A binder for this site on NrdR, a transcriptional repressor from Bacilli, has to satisfy two kinds of chemistry. Methionines and aromatic rings on the target's helices offer a greasy surface, while nearby lysines, arginines and backbone groups need water or polar partners.

The target sequence: MEQTPLLVIKKNGTREEFNREKILKGVIRAAEKRPVTMEQMTGLVDDVERQLRQTGDNEVSSKDIGEAVMTRLSGIDDVAYIRFASVYRQFKDMNVFMKELQEMMARGNHHPDGPAPAPKQEKGKKK

The starting binder, 82 residues forming three helices: MDEEYIERQVKKFEKILEEMLKNKDEASRQVVIDLIKFLIEVIEEILEDPNPYDYFGADSPDIEILRQQRVIAIRLLEALEQ

The predicted pose of the binder on its target:
């Protein structure tokens, strides 16, 4: 197993050792009362750690951690994804939150296990 | 706290929510309500203990912006829950 030491560089410039339990806690919070199993959450954390270690660097940014979690949560549960985005983005205004809601609702009347709604056409690009 | 800004944002987002939900069922509406509730909880946690989530790349928060967002989110929740 690749267990090289990894340092997480946070946005305020401080560093701490990589701690998968902190990632897991954040994922558990986002998935609270959602149909997401502990196996899915621990598997997500394993995948995130593997991704971060594949860069070959011994330092990663906390932003890389947040993005890696967001990407994987979007494939597991839409609500957990938006909850984590609320935590991760700490929205500077509500526009980002509203865009995420709009995108989720655009898939709205088609349950995730059904056919996707018709793709949206770009405004002003139709011939 | 800039009340004019907050009112402008509330009116803007109420319109977006109304459009977003006009053709959706009650379950979809409840999902949006629950997500706004979660956002308020997150903001309140950060206001009590800044940077609880800096491990995931969250910025140090601007407290005044968070307070404004909290007010906006509460107003939107009230409009949705009636």
């Amino acid at each position: 197993m690749e267990q090289t030491p990894l340092l997480v560089i946070k946005k305020n410039g401080t560093r701490e050792e990589f701690n998968r339990e902190k990632i897991l806690k954040g994922v558990i919070r986002a998935a609270e009362k959602r149909p997401v199993t502990m196996e899915q959450m621990t598997g997500l954390v394993d995948d995130v750690e593997r991704q971060l270690r594949q860069t070959g660097d011994n330092e990663v940014s906390s932003k890389d951690i947040g993005e890696a979690v967001m990407t994987r949560l979007s494939g597991i549960d839409d609500v957990a994804y938006i909850r984590f985005a609320s935590v991760y983005r700490q929205f500077k205004d509500m526009n980002v939150f509203m865009k995420e809601l709009q995108e989720m609702m655009a898939r709205g009347n088609h349950h995730p296990d059904g056919p996707a709604p018709a793709p949206k056409q770009e405004k002003g690009k139709k011939k | 706290m800039d009340e004019e800004y907050i009112e402008r944002q509330v009116k803007k987002f109420e319109k977006i929510l109304e459009e977003m939900l006009k053709n959706k069922d009650e379950a979809s509406r409840q999902v949006v309500i629950d997500l706004i509730k979660f956002l308020i909880e997150v903001i309140e946690e950060i206001l009590e203990d800044p940077n609880p989530y800096d491990y995931f790349g969250a910025d140090s928060p601007d407290i005044e912006i968070l307070r404004q967002q909290r007010v906006i989110a509460i107003r939107l929740l009230e409009a949705l829950e009636q």

All structures and effects on binding here were computed, not measured. Each variant was built on, and compared with, the best design so far, and its edits were kept only if it improved on that design.

The first variant was p.Tyr53Trp + p.Ile65Leu. The binder's Tyr53 had hydrogen-bonded to target Arg29 and touched Val87, while its Ile65 grazed target Phe91 and Lys92. The pair was predicted to be harmless. Tryptophan lost the hydrogen bond but lay against target Gly26, Arg29 and Val87, so packing may have compensated.

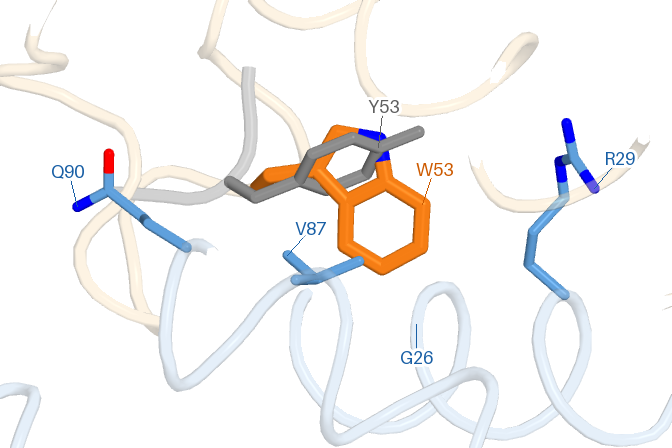
The p.Tyr53Trp edit near Gly26, Arg29 and Val87, with the old side chain gray, the new one orange and target residues blue. Throughout, dashed lines are the polar contacts of just the one model drawn; the description keeps to bonds found in a majority of the models.

In p.Val42Ile + p.Asp59Glu, the valine had rested on target Val87, and the aspartate had formed salt bridges with target Lys11 and Lys92. These edits were also predicted to be harmless. Isoleucine kept its contact and glutamate held only Lys11, suggesting that the second bridge was dispensable.

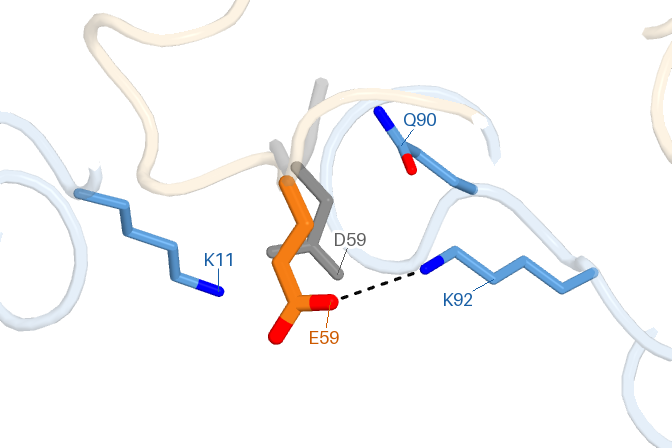
The p.Asp59Glu edit with target Lys11, Gln90 and Lys92.

With p.Leu39Ala + p.Pro61Leu, the edits fell on a leucine nestled against target Phe91, Met94 and Phe97 and a loop proline that brushed target Gln90. The prediction was harmful. Alanine reached none of those three hydrophobic residues, a likely cost, though losing proline's stiffness could also have mattered.

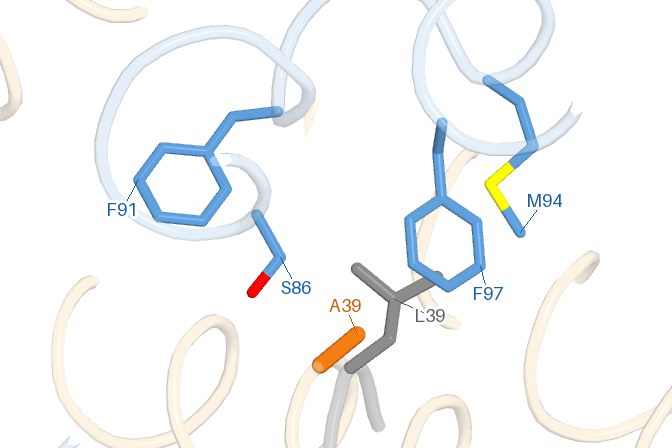
The p.Leu39Ala edit with target Phe91, Met94 and Phe97.

Next came p.Val31Tyr + p.Gln69Lys. The valine had skimmed target Val79 and Met104, and the glutamine had hydrogen-bonded to the target backbone at Phe91 and Lys92. This was predicted to be very harmful. Lysine kept only the Phe91 bond. Tyrosine pressed against target Ile82, Met104 and Met105 while the binder's Leu35 lost contacts, which hints at crowding.

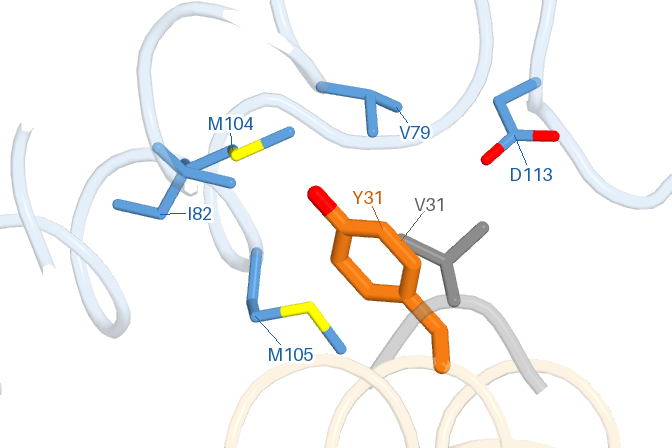
The p.Val31Tyr edit with target Ile82, Met104 and Met105.

Before p.Lys24Gly + p.Leu35Phe, the lysine had lain against target Met105 and bonded to its backbone, and the leucine had touched target Ile82, Leu101 and Met104. The variant was predicted to be harmful. Glycine made no lasting contact. Phenylalanine reached target Phe97, possibly displacing the binder's Ile36 and Leu39, which both lost it.

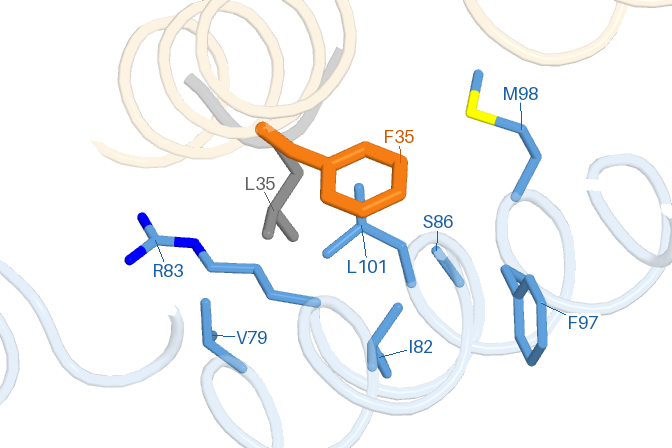
The p.Leu35Phe edit with target Ile82, Arg83, Phe97 and Leu101.

On the first helix, p.Ile16Leu + p.Leu17Asn replaced the residues touching target Gln102 and Met98, respectively. The predicted effect was severely harmful. The binder shifted, with its Leu16 now on target Met98 and Met105 and its Asn17 without a steady partner. A polar amide is probably a poor match for this methionine-rich surface.

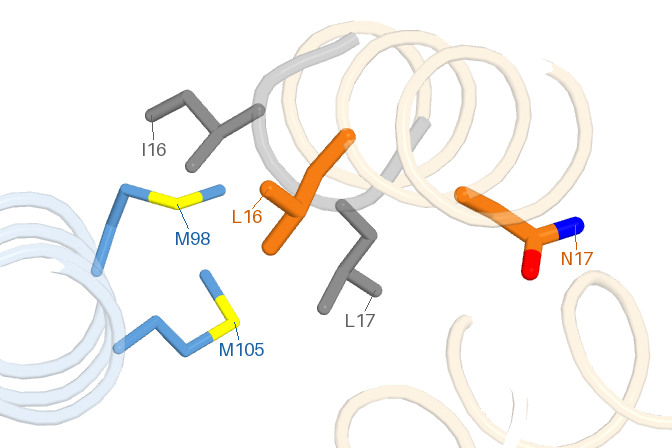
The p.Ile16Leu + p.Leu17Asn edits near target Met98 and Met105, with the old binder laid onto the new pose.

The variant p.Lys24His + p.Leu35Tyr revisited the lysine on target Met105 and the leucine among target Ile82, Leu101 and Met104. It was predicted to be harmful. Histidine lost the backbone bond. Tyrosine gained a hydrogen bond to target Ser86, but the binder's Ile36 and Leu39 again lost target Phe97, suggesting that a ring here disturbs its neighbours.

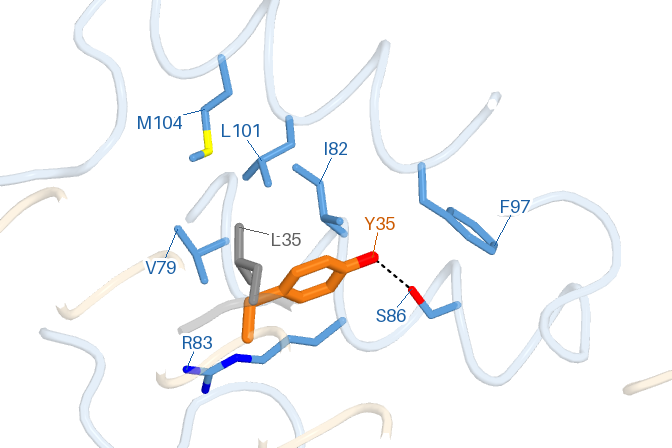
The p.Leu35Tyr edit with target Ile82, Arg83, Ser86 and Leu101.

In p.Leu35Gln + p.Asp54Glu, the same leucine changed along with an aspartate paired with target Lys10. This too came out harmful in the prediction. Glutamate preserved the salt bridge, while glutamine bonded to target Arg83 but left Ile82 and Met104. The hydrogen bond apparently did not repay the lost hydrophobic contact.

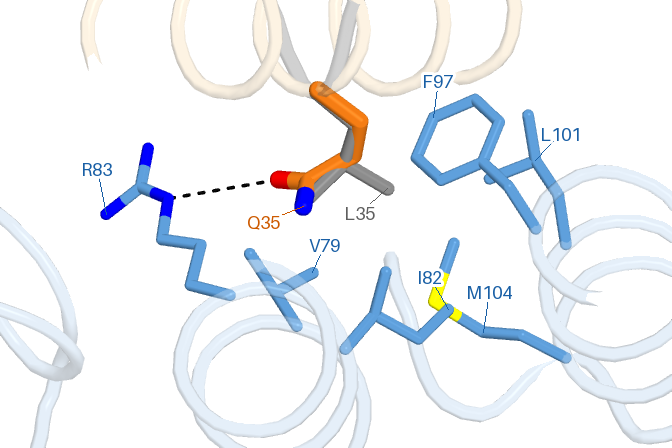
The p.Leu35Gln edit with target Ile82, Arg83, Leu101 and Met104.

Then came p.Ile46Met + p.Tyr55Phe. The isoleucine had touched target Gln90. The tyrosine had sat among target Val8, Glu16, Lys22, Ile23 and Ile65, bonding to the backbone of Asn19. The edits were predicted to be harmless. Both replacements kept their packing partners, so the ring seemed to matter more than its hydroxyl.

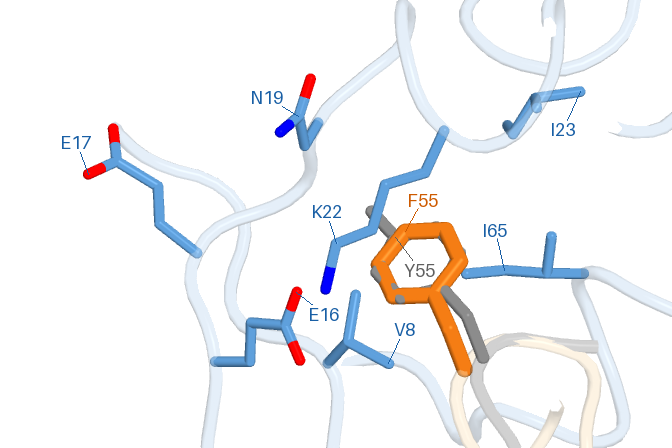
The p.Tyr55Phe edit with target Val8, Glu16, Asn19, Lys22 and Ile23.

For p.Phe13Met + p.Ile72Val, the phenylalanine had covered target Met94, Asn95 and Met98, and the isoleucine had just reached Met94. The prediction was again harmless. Methionine covered the same three residues and valine touched target Met94, so a flexible hydrophobic chain could apparently stand in for this ring.

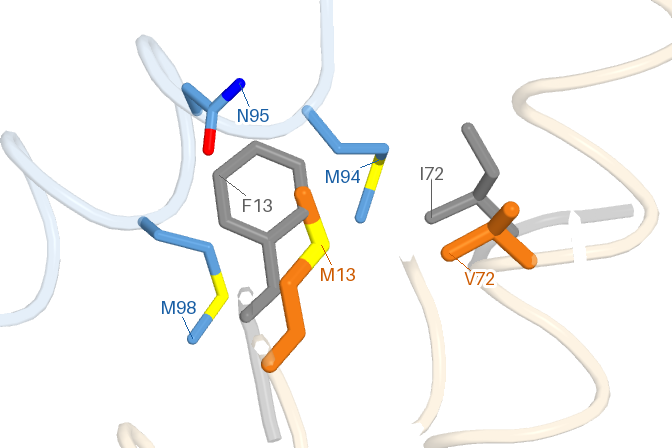
The p.Phe13Met + p.Ile72Val edits with target Met94, Asn95 and Met98.

The pair p.Glu45Pro + p.Tyr55Trp replaced a glutamate bridged to target Arg29 and the tyrosine in the target's Val8 and Ile23 pocket. It was predicted to be harmful. Tryptophan only grazed target Lys22, as if too large to enter. Proline lost the salt bridge and may also have strained the second helix.

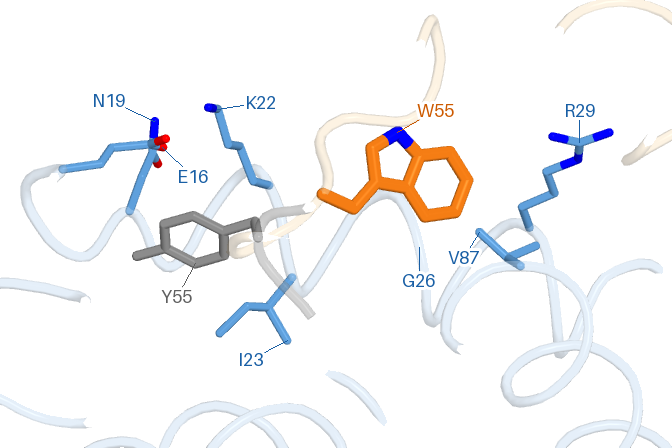
The p.Tyr55Trp edit with target Glu16, Asn19, Lys22 and Ile23.

In the loop, p.Gly57Leu + p.Ala58Glu changed a glycine whose backbone bonded to target Lys11 and Ser62 and an alanine on target Gln90. The predicted effect was harmless. Leucine took over Gln90, while glutamate touched target Tyr88 and bonded through its backbone to Lys11. The loop seemed able to trade partners.

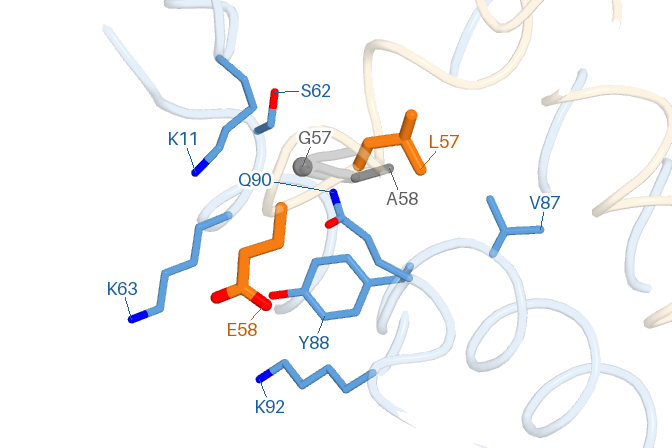
The p.Gly57Leu + p.Ala58Glu edits with target Lys11, Ser62, Tyr88 and Gln90.

In p.Leu39Ile + p.Glu41Thr, the leucine had contacted target Phe91, Met94 and Phe97, and the glutamate had brushed target Arg29. Together they were predicted to be harmless. Threonine stayed marginal, and isoleucine, unlike alanine, retained both phenylalanines, which suggests that hydrophobic bulk counted more than exact shape.

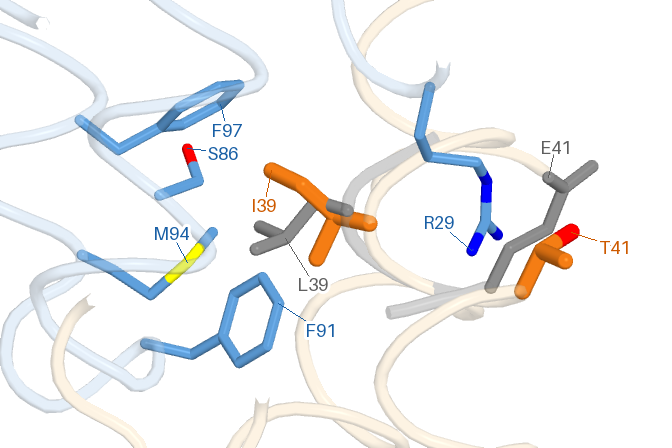
The p.Leu39Ile + p.Glu41Thr edits with target Arg29, Phe91, Met94 and Phe97.

The variant p.Tyr55His + p.Gly57Ala returned to the tyrosine in the target's Val8 and Ile23 pocket and the glycine bonded to target Lys11 and Ser62. It was predicted to be helpful and became the best design so far. Histidine kept the bond to the target's Asn19 backbone, added one to Glu16 and touched Phe18. A compact polar ring plausibly suits this partly charged pocket, although alanine, which kept the Ser62 bond, may have contributed by stiffening the loop.

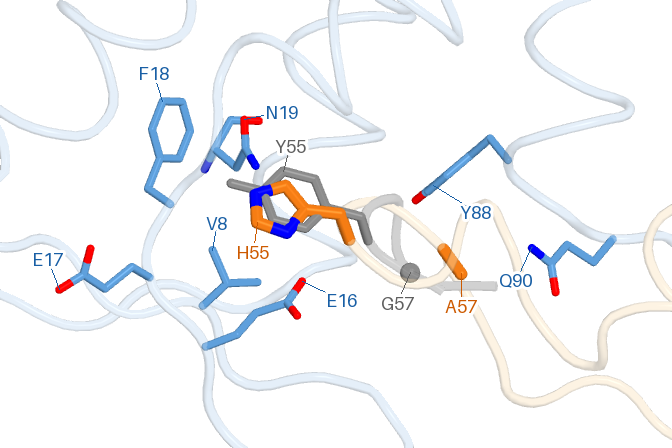
The p.Tyr55His + p.Gly57Ala edits with target Val8, Glu16, Phe18 and Asn19.

On that new background, p.Val42Ala + p.Leu66Ala shortened a valine on target Val87 and a leucine at the edge of target Gln90. The loss of bulk was predicted to be harmless. The binder's Ala42 touched target Phe91 and its Ala66 had no steady contact, so neither original side chain looked essential.

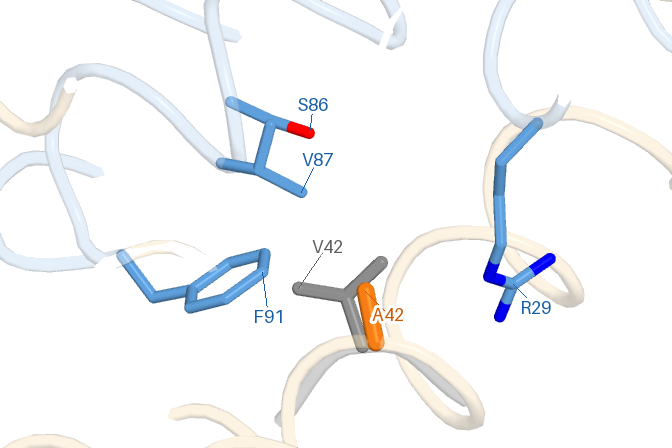
The p.Val42Ala edit with target Val87 and Phe91.

With p.Leu17Gln + p.Phe56Trp, the leucine had rested on target Met98, and the phenylalanine among target Ile23, Gly26, Ile65, Phe84 and Val87. The prediction was harmful. Tryptophan kept most of those contacts and added target Tyr88, whereas glutamine scarcely reached Met98. That echoes the earlier asparagine, though the larger ring may share responsibility.

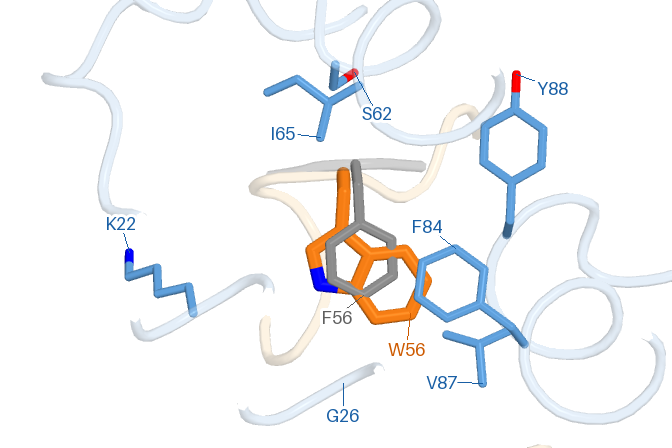
The p.Phe56Trp edit with target Ile65, Phe84, Val87 and Tyr88.

In p.Val42Tyr + p.His55Asp, the valine had touched target Val87, and the histidine had bonded to target Glu16 and Asn19. This variant was predicted to be harmful. Tyrosine added target Phe91. Aspartate formed salt bridges with target Lys10 and Lys22, but gave up most of the pocket and sat near the like-charged Glu16, probably a poor exchange.

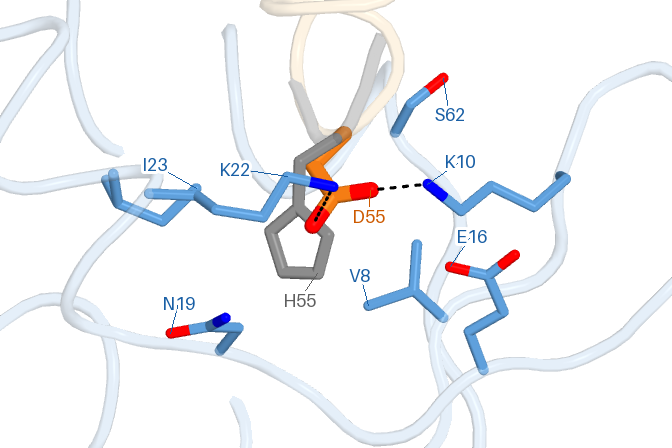
The p.His55Asp edit with target Lys10, Glu16 and Lys22.

The edits p.Leu17Met + p.Ile46Val altered the leucine on target Met98 and the isoleucine on target Gln90. They were predicted to be harmless. Valine lost its contact at no evident cost. Methionine held Met98 where both amides had let go, supporting a hydrophobic preference at binder position 17.

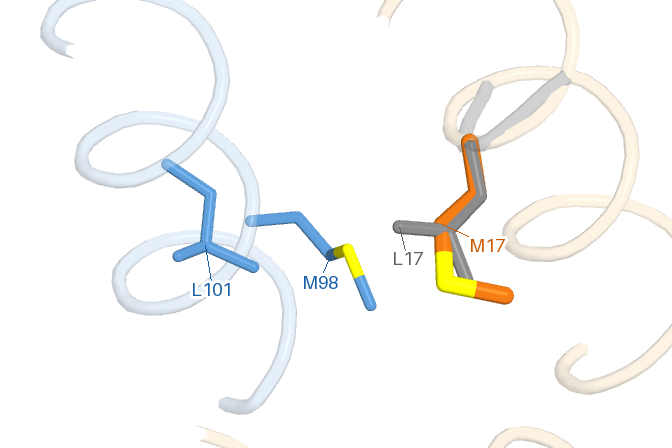
The p.Leu17Met edit with target Met98 and Leu101.

In p.Ser28Asp + p.Ser60Glu, the first serine had hydrogen-bonded to target Asn109 and His110, and the second had skimmed target Lys11 and Asn12. The pair was predicted to be helpful and was kept. Aspartate bonded to target His110 and His111. Glutamate lay along target Lys11, bonded to the Asn12 backbone and used its own backbone to reach Lys92. Either or both may have helped by securing the polar rim.

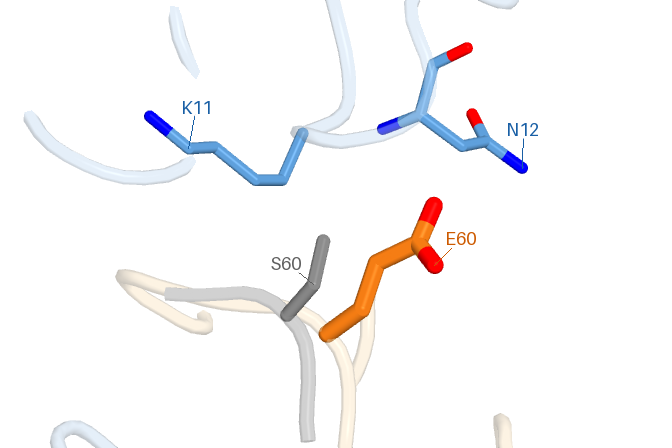
The p.Ser60Glu edit with target Lys11 and Asn12.

That variant was the best overall, carrying p.Ser28Asp + p.Tyr55His + p.Gly57Ala + p.Ser60Glu. It had a confidently modelled interface and was predicted to bind better than the starting design.

The final sequence: MDEEYIERQVKKFEKILEEMLKNKDEADRQVVIDLIKFLIEVIEEILEDPNPYDHFAADEPDIEILRQQRVIAIRLLEALEQ

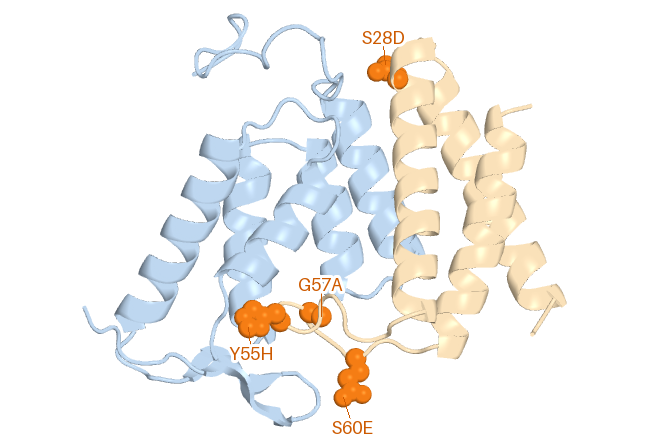
The final complex, with the target pale blue, the binder pale orange and the changed side chains as orange spheres.

Because edits came in pairs, the lessons for individual positions remain inferences. The predictions favored a hydrophobic face against the target's helices: leucine or methionine at binder position 17, leucine at 35, leucine or isoleucine at 39, and phenylalanine or methionine at 13. In the loop, they favored a modest ring at 55, best as histidine alongside Ala57, with Phe56 retained. At the rim, they favored Asp28 and Glu60 together, facing the target's histidines and its Lys11 and Asn12.

The predictions argued against amides at binder positions 17 and 35, large rings at 31 and 35, alanine at 39, and tryptophan or aspartate at 55. The binder's Lys24, Glu45 and Gln69 were safest left alone. New hydrogen bonds and salt bridges looked most useful when the hydrophobic packing around them survived.